# Nanobody replacements against a Phytoplasma DnaB-like domain

The target is a DNA helicase DnaB-like N-terminal domain-containing protein from Phytoplasma.

Target sequence: MIEAERALLGVVLLNPKIISLVFNEITETDFYSPHHKYIFKAMKTLHQNNKEIDYVSISAILENEKLLKQIGGIDYLNELSYSMPSPRHLETYIDLIKETSLKR

Starting nanobody, numbered sequentially along the chain: QVQLVESGGGLVQAGGSLRLSCAASGSIFSVLMMGWYRQAPGKQREVVATSLSNGGTRYADSVKGRFTISRDNDKNTVDLQMNNLKPEDTADYYCRAIVLTRTLRLDDYWGQGTQVTVSS

Predicted structure:
Amino acid sequence: MIEAERALLGVVLLNPKIISLVFNEITETDFYSPHHKYIFKAMKTLHQNNKEIDYVSISAILENEKLLKQIGGIDYLNELSYSMPSPRHLETYIDLIKETSLKR
Amino acid sequence: QVQLVESGGGLVQAGGSLRLSCAASGSIFSVLMMGWYRQAPGKQREVVATSLSNGGTRYADSVKGRFTISRDNDKNTVDLQMNNLKPEDTADYYCRAIVLTRTLRLDDYWGQGTQVTVSS
Repeated sequence: MIEAERALLGVVLLNPKIISLVFNEITETDFYSPHHKYIFKAMKTLHQNNKEIDYVSISAILENEKLLKQIGGIDYLNELSYSMPSPRHLETYIDLIKETSLKR
Repeated sequence: QVQLVESGGGLVQAGGSLRLSCAASGSIFSVLMMGWYRQAPGKQREVVATSLSNGGTRYADSVKGRFTISRDNDKNTVDLQMNNLKPEDTADYYCRAIVLTRTLRLDDYWGQGTQVTVSS
């Protein structure tokens, strides 16, 4: 579900410290949206290189790979941060992403 | 669990200023968003300003340039500096927080509200 993907990415953008917990459960191939795959992979690259995960660092990676415009620019990253849904357990979003991935 | 405590409301003449403050306390891993909403009599509650943990801010068009939201992540507080107040700013002002708890749950909390009255 695209909404669950947006919510998860938004929470990571607002609290990047949780990214290692997310990596234990999900890979970029679990995302339905190609744009979300690119964003998640950029987050993974930053994490693996001990770099801060934020709008600027993600944008730099995606720009270098010529993908930033394709995902909707830095405006889309900003929209993800503001698209947090009604209160739910974070693992609910993780579980939805994993379930839809397995069905594919 | 999480409590929001608001302060700073009151009566002020048009053109004046007020500063609202809100503090979040309790079982918090991370406060992802804090913001101010308002509700005038007979109207729906509306967003005034929001502050994200990553520094992002947004304002309602009606308050841009007059109101400034600021956040202290160490204290989990958010302030709203309201300048050049107008009678149409009269409302109950509510603090809101979206928090990530230590059990990794996203929770949505609202304060009790503080009244702002702007006299002409």

All structures and outcomes here come from computed predictions, not from measurements.

## CDR3 and the target's P87–L90 stretch

Q: The binder's L104 makes a backbone hydrogen bond with target L90, and its R105 lies against target H89. What does L104F/R105Y do?

A: It is predicted to improve binding and becomes the best design so far. F104 keeps the bond and reaches target L21, while Y105 spreads over target P87, R88 and H89. Broader aromatic packing may explain the gain, though neither replacement is tested alone.

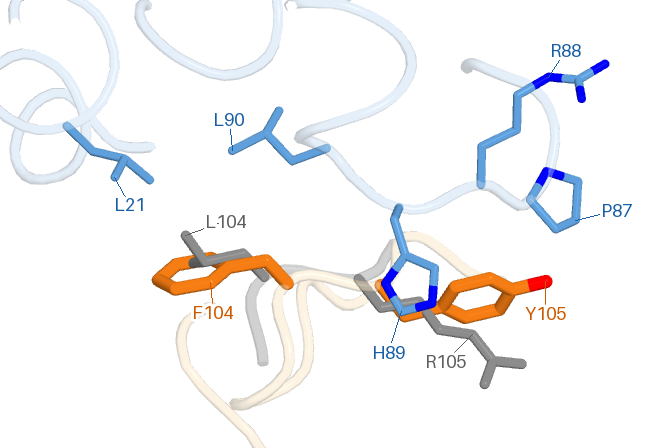
L104F/R105Y near target L21 and P87–L90, with old side chains gray, new ones orange and target residues blue. These views use one predicted model apiece and draw its polar contacts as dashes; only those that persist from model to model count as bonds in the text.

## Around target L14 and Y82

Q: The binder's S30 hydrogen-bonds to target N15, L32 rests on target V11 and L14, and G56 grazes target Y82. How does S30Y/L32Y/G56V fare?

A: The predicted loss is large, and no reliable pose emerges. Three larger side chains may be too much together, and valine restricts the backbone at a former glycine, but the cause cannot be isolated.

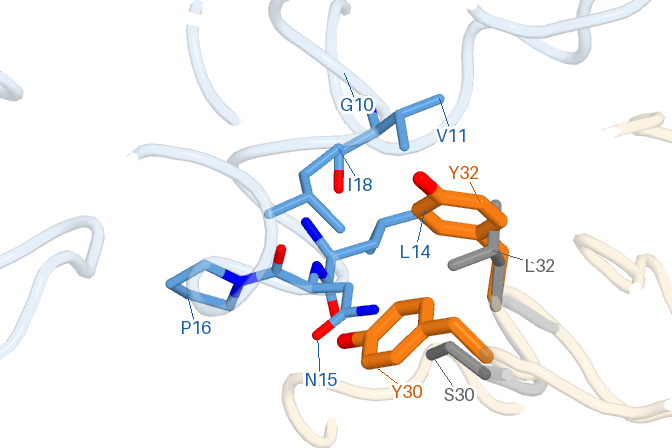
S30Y/L32Y overlaid on the earlier pose, near target V11, L14 and N15.

Q: The binder's L52 sits against target L14, S81 and Y82, and Y105 covers target P87–H89. What follows from L52I/Y105H?

A: It is predicted to weaken binding sharply, leaving the binder's placement uncertain. Isoleucine branches closer to the backbone than leucine and histidine offers a smaller ring, so either could spoil the packing.

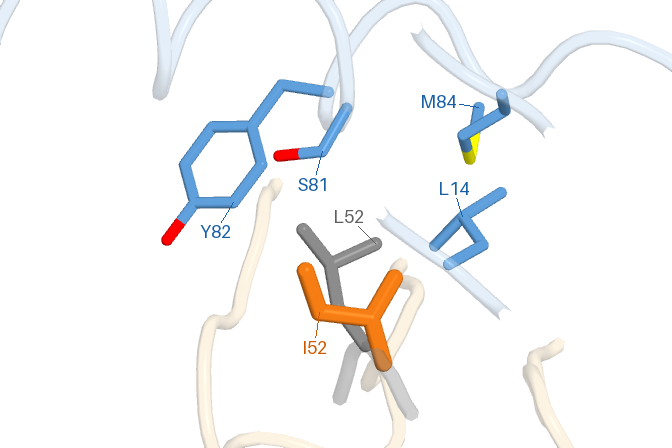
L52I beside target L14, S81, Y82 and M84.

Q: The binder's R58 leans on target Y82, and Y105 on target P87–H89. Its L106 contacts target V11 and Y93 and pairs backbones with target R88. What about R58W/Y105R/L106Y?

A: This variant is predicted to be highly deleterious and yields no dependable complex. Arginine at 105 is compatible with the starting pose, so suspicion falls more on the bulky rings at 58 and 106.

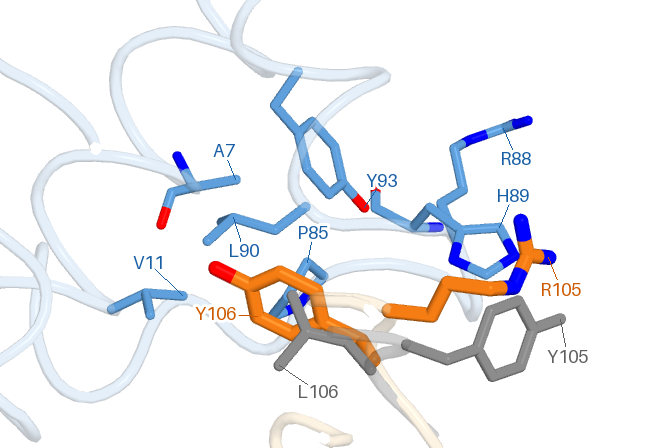
Y105R/L106Y overlaid on the earlier pose, near target V11, R88, H89 and Y93.

Q: The binder's R58 meets target Y82, while both Y105 and D107 touch target P87. What is the effect of R58V/Y105Q/D107I?

A: It is predicted to impair binding severely, with no trustworthy arrangement of the chains. Short valine may fail to reach target Y82, and glutamine lacks tyrosine's flat ring. Removing the charge at 107 could also matter.

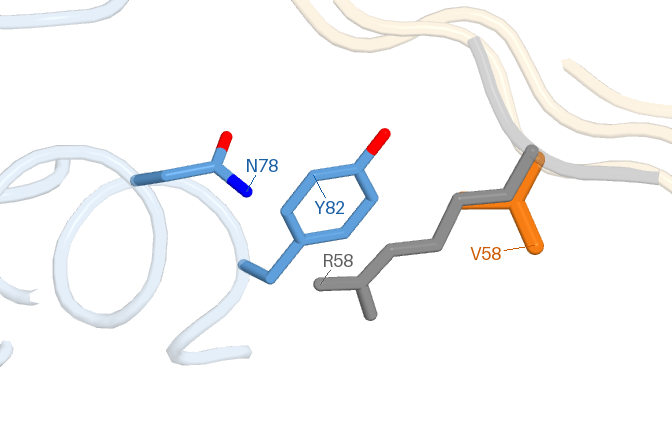
R58V overlaid on the earlier pose, near target N78 and Y82.

Q: S30N/L52Y changes the binder's hydrogen-bond partner for target N15 and its leucine against target L14, S81 and Y82. What happens?

A: A large predicted loss follows, and the docking is unresolved. Tyrosine may be too big for the leucine's space, although lengthening the polar side chain at 30 could contribute.

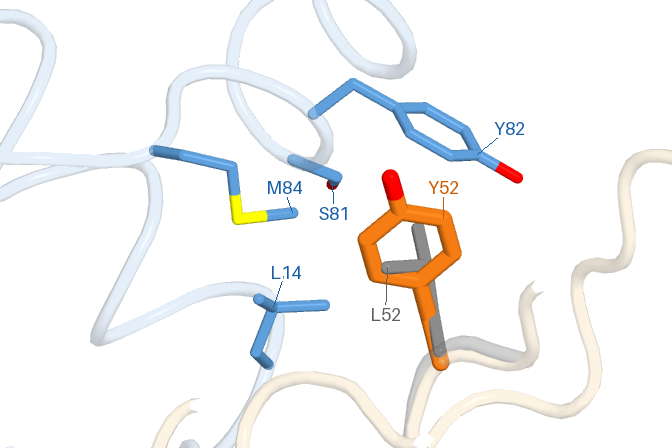
L52Y overlaid on the earlier pose, near target L14, S81, Y82 and M84.

Q: The binder's L32 contacts target V11 and L14, G56 skims target Y82, and D107 touches target P87. How does L32I/G56S/D107N compare?

A: It is predicted to be very damaging, and no convincing pose is found. These modest replacements alter branching, backbone freedom and charge, respectively, but the contacts do not reveal which matters.

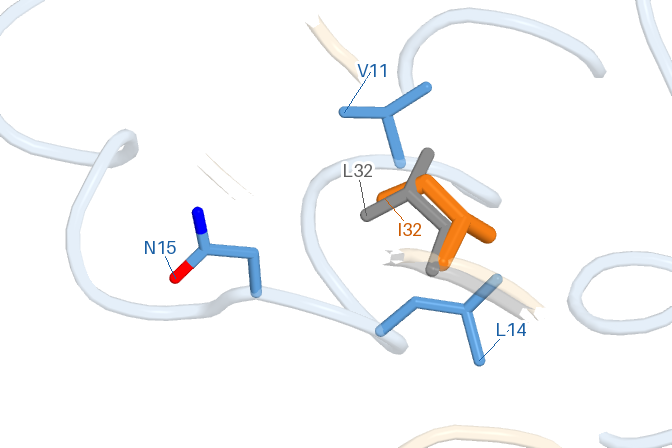
L32I overlaid on the earlier pose, near target V11, L14 and N15.

Q: The binder's L32 and L52 both touch target L14, and the backbone of T103 hydrogen-bonds to target H89. What does L32R/L52E/T103R do?

A: It is predicted to weaken binding greatly, and the binder has no well-defined position. A likely cost is placing charged groups against a hydrophobic patch, where they would shed water with little compensation.

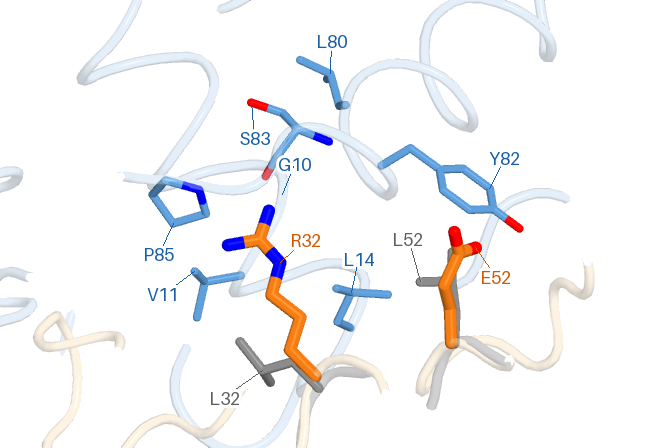
L32R/L52E overlaid on the earlier pose, near target V11, L14 and Y82.

## Beside target N15 and Y55

Q: The binder's N54 touches target L14 and hydrogen-bonds to target Y55. Its F104 contacts target L21 and bonds through the backbone to target L90. What comes of N54E/F104A?

A: The result is a steep predicted loss, without a credible pose. Glutamate is longer than asparagine and lacks its hydrogen-bond donor, while alanine gives up most of the hydrophobic surface at 104. Either could be responsible.

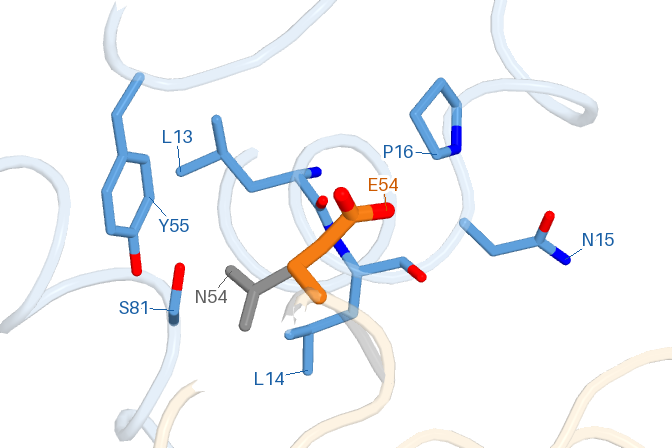
N54E overlaid on the earlier pose, near target L13, L14, Y55 and S81.

Q: The binder's F29 only brushes target N15 and I18. How does F29L fare?

A: This single replacement is predicted to be strongly deleterious, leaving the complex uncertain. Such light contacts do not explain the result. The phenylalanine may instead support the shape of CDR1.

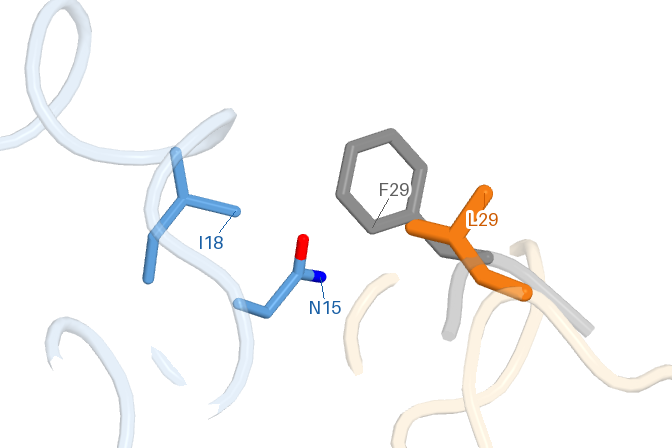
F29L beside target N15 and I18.

Q: The binder's F29 and S30 lie by target N15, and L52 rests on target L14, S81 and Y82. What about F29R/S30R/L52F?

A: It is predicted to impair binding heavily, and no pose can be trusted. Losing F29 may suffice, given the F29L result, though adjacent positive charges and a ring at 52 could add to the cost.

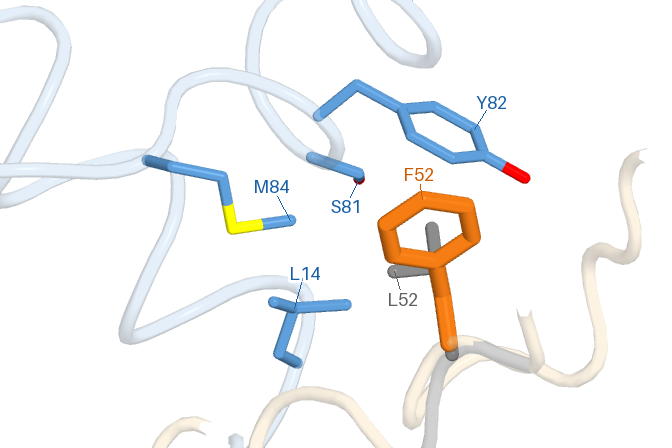
L52F overlaid on the earlier pose, near target L14, S81, Y82 and M84.

## Target M84 and the neighbouring surface

Q: The binder's S51 has no consistent target contact, I98 lies on target M84, and F104 meets target L21 and L90. What follows from S51A/I98K/F104L?

A: The predicted gain is large, making this the best design so far, with Y105 retained. The binder shifts its pose. A51 grazes target Y82, and K98 keeps the contact with target M84, plausibly through its hydrocarbon stem. The restored L104 now lies against target P87 and R88, and its backbone hydrogen-bonds to target S86.

Elsewhere, the binder's T50 gains hydrogen bonds to target Y82, and N54 gains one to the backbone of target L13. The binder's L32 leaves target V11 and L14, and S53 loses its bond to that leucine's backbone. The new seating probably underlies the gain, but no single replacement can be credited.

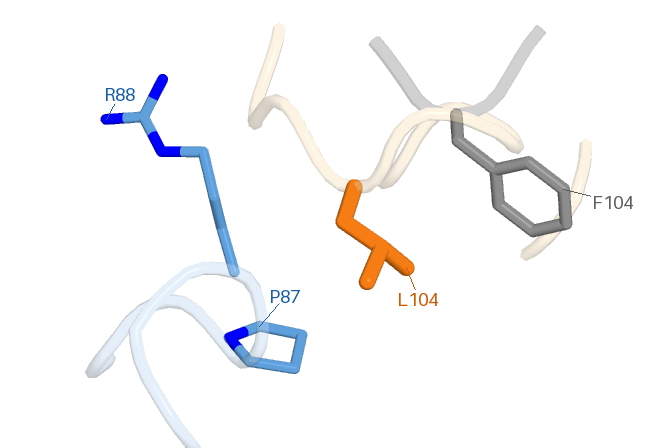
F104L near target P87 and R88, with the earlier binder overlaid on the variant's pose.

Q: The binder's L32 now touches target M84, L52 still meets target L14, S81 and Y82, and N54 hydrogen-bonds to target L13, Y55 and S81. What does L32F/L52V/N54R do?

A: It is predicted to be severely damaging, with no reliable docking. Long arginine is unlikely to reproduce asparagine's close-range bonds, and valine may underfill the leucine's site. The effect of F32 cannot be separated from these.

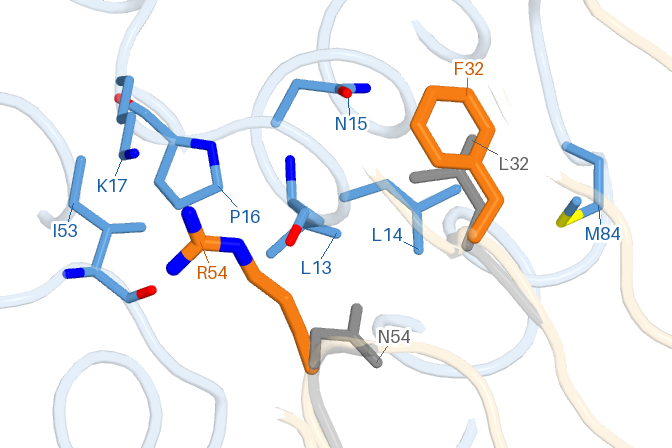
L32F/N54R overlaid on the earlier pose, near target L13, L14, N15 and M84.

Q: What happens with L52V alone, at the binder's contact with target L14, S81 and Y82?

A: It is predicted to weaken binding drastically, again without a settled pose, so it could account for the preceding loss by itself. Valine is hydrophobic but shorter and differently branched, suggesting that this site selects for leucine's shape.

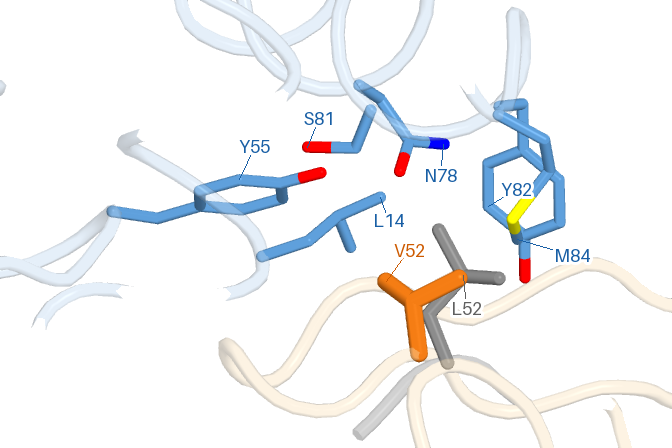
L52V near target L14, S81, Y82 and M84.

Q: The binder's N54 bonds to target L13, Y55 and S81, G56 skims target Y55, N78 and Y82, and L100 rests on target P87. How does N54L/G56R/L100I fare?

A: A major predicted loss results, and the binding geometry is unclear. Leucine resembles asparagine in size but cannot make side-chain hydrogen bonds. Arginine may also crowd the space at 56, and isoleucine may fit target P87 differently.

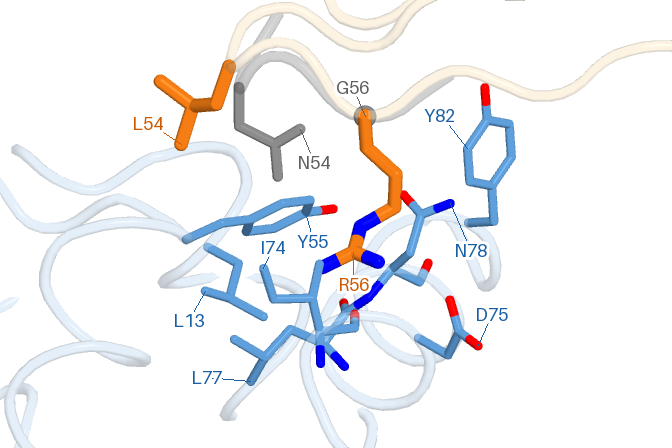
N54L/G56R overlaid on the earlier pose, near target L13, Y55, N78 and Y82.

Q: The binder's S53 lightly contacts target L14, N54 bonds to target L13, Y55 and S81, and Y105 both lies against and hydrogen-bonds to target R88. What about S53W/N54L/Y105D?

A: This combination is predicted to be highly deleterious and gives no dependable pose. Aspartate could in principle pair with target R88, but any benefit seems outweighed by the lost ring, the missing amide at 54 or the bulk of tryptophan.

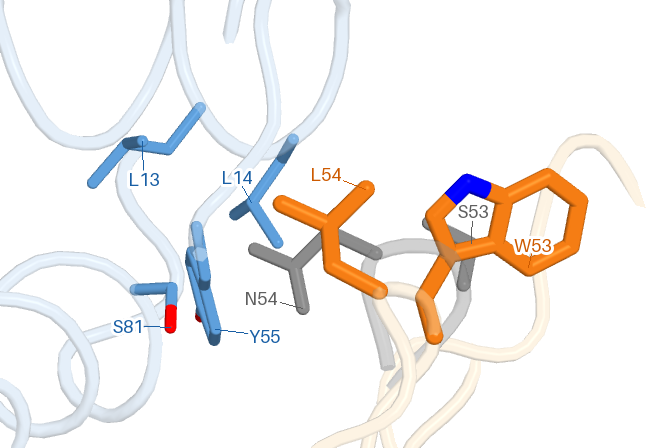
S53W/N54L beside target L13, L14, Y55 and S81.

Q: The binder's L32 rests against target M84. What is the effect of L32Y?

A: It is predicted to strengthen binding and becomes the best design so far. Y32 spans target L14 and M84 and hydrogen-bonds to target N15 and the backbone of target P85. The binder's M33, L52 and L106 also gain contact with target M84. Tyrosine probably suits this site because its ring covers hydrophobic side chains while its hydroxyl reaches polar partners. The predicted loss for S30Y/L32Y/G56V may therefore reflect the accompanying replacements or the earlier pose.

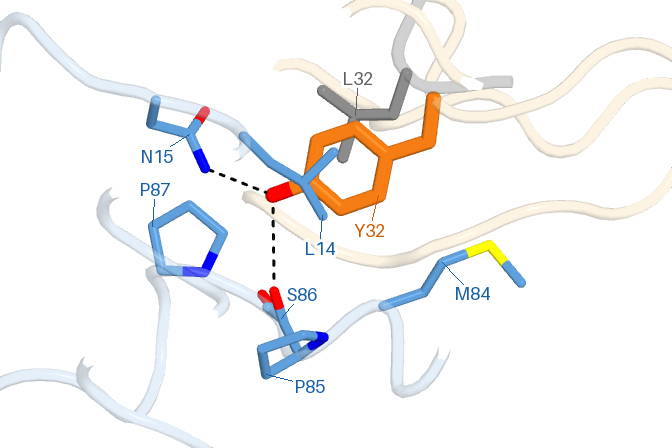
L32Y among target L14, N15, M84 and P85.

## What the predictions favor against this target

The best design overall carries L32Y/S51A/I98K/R105Y. It has a confidently modelled interface and is predicted to bind far better than the starting nanobody.

Its sequence: QVQLVESGGGLVQAGGSLRLSCAASGSIFSVYMMGWYRQAPGKQREVVATALSNGGTRYADSVKGRFTISRDNDKNTVDLQMNNLKPEDTADYYCRAKVLTRTLYLDDYWGQGTQVTVSS

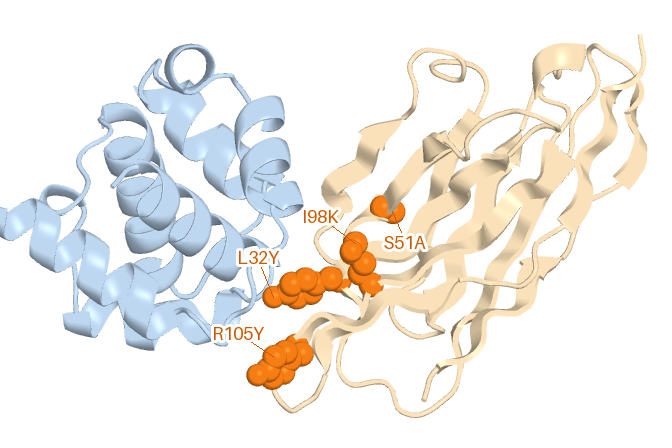
The final complex, with the target pale blue, the binder pale orange and side chains that differ from the start as orange spheres.

The predictions favor hydrophobic coverage of target L14, Y82 and M84, bordered by hydrogen bonds. The binder's L52 touches all three, and every variant replacing it suffers a large predicted loss. In the shifted pose, tyrosine at binder position 32 combines packing with polar contacts, while M33, K98 and L106 help surround target M84.

At the polar border, the models favor a short amide at binder position 54, bonding to target S81 and the L13 backbone. The binder's T50 and R58 engage target Y82, and the T57 backbone bonds to target N78. In CDR3, leucines at 100 and 104 and tyrosine at 105 cover target P87 and R88.

The predictions argue most directly against shortening the binder's L52 or exchanging F29 for leucine, since each is tested alone. Replacing N54, adding a side chain at G56 and putting charges against target L14 also look unfavorable, although that evidence comes only from combined replacements.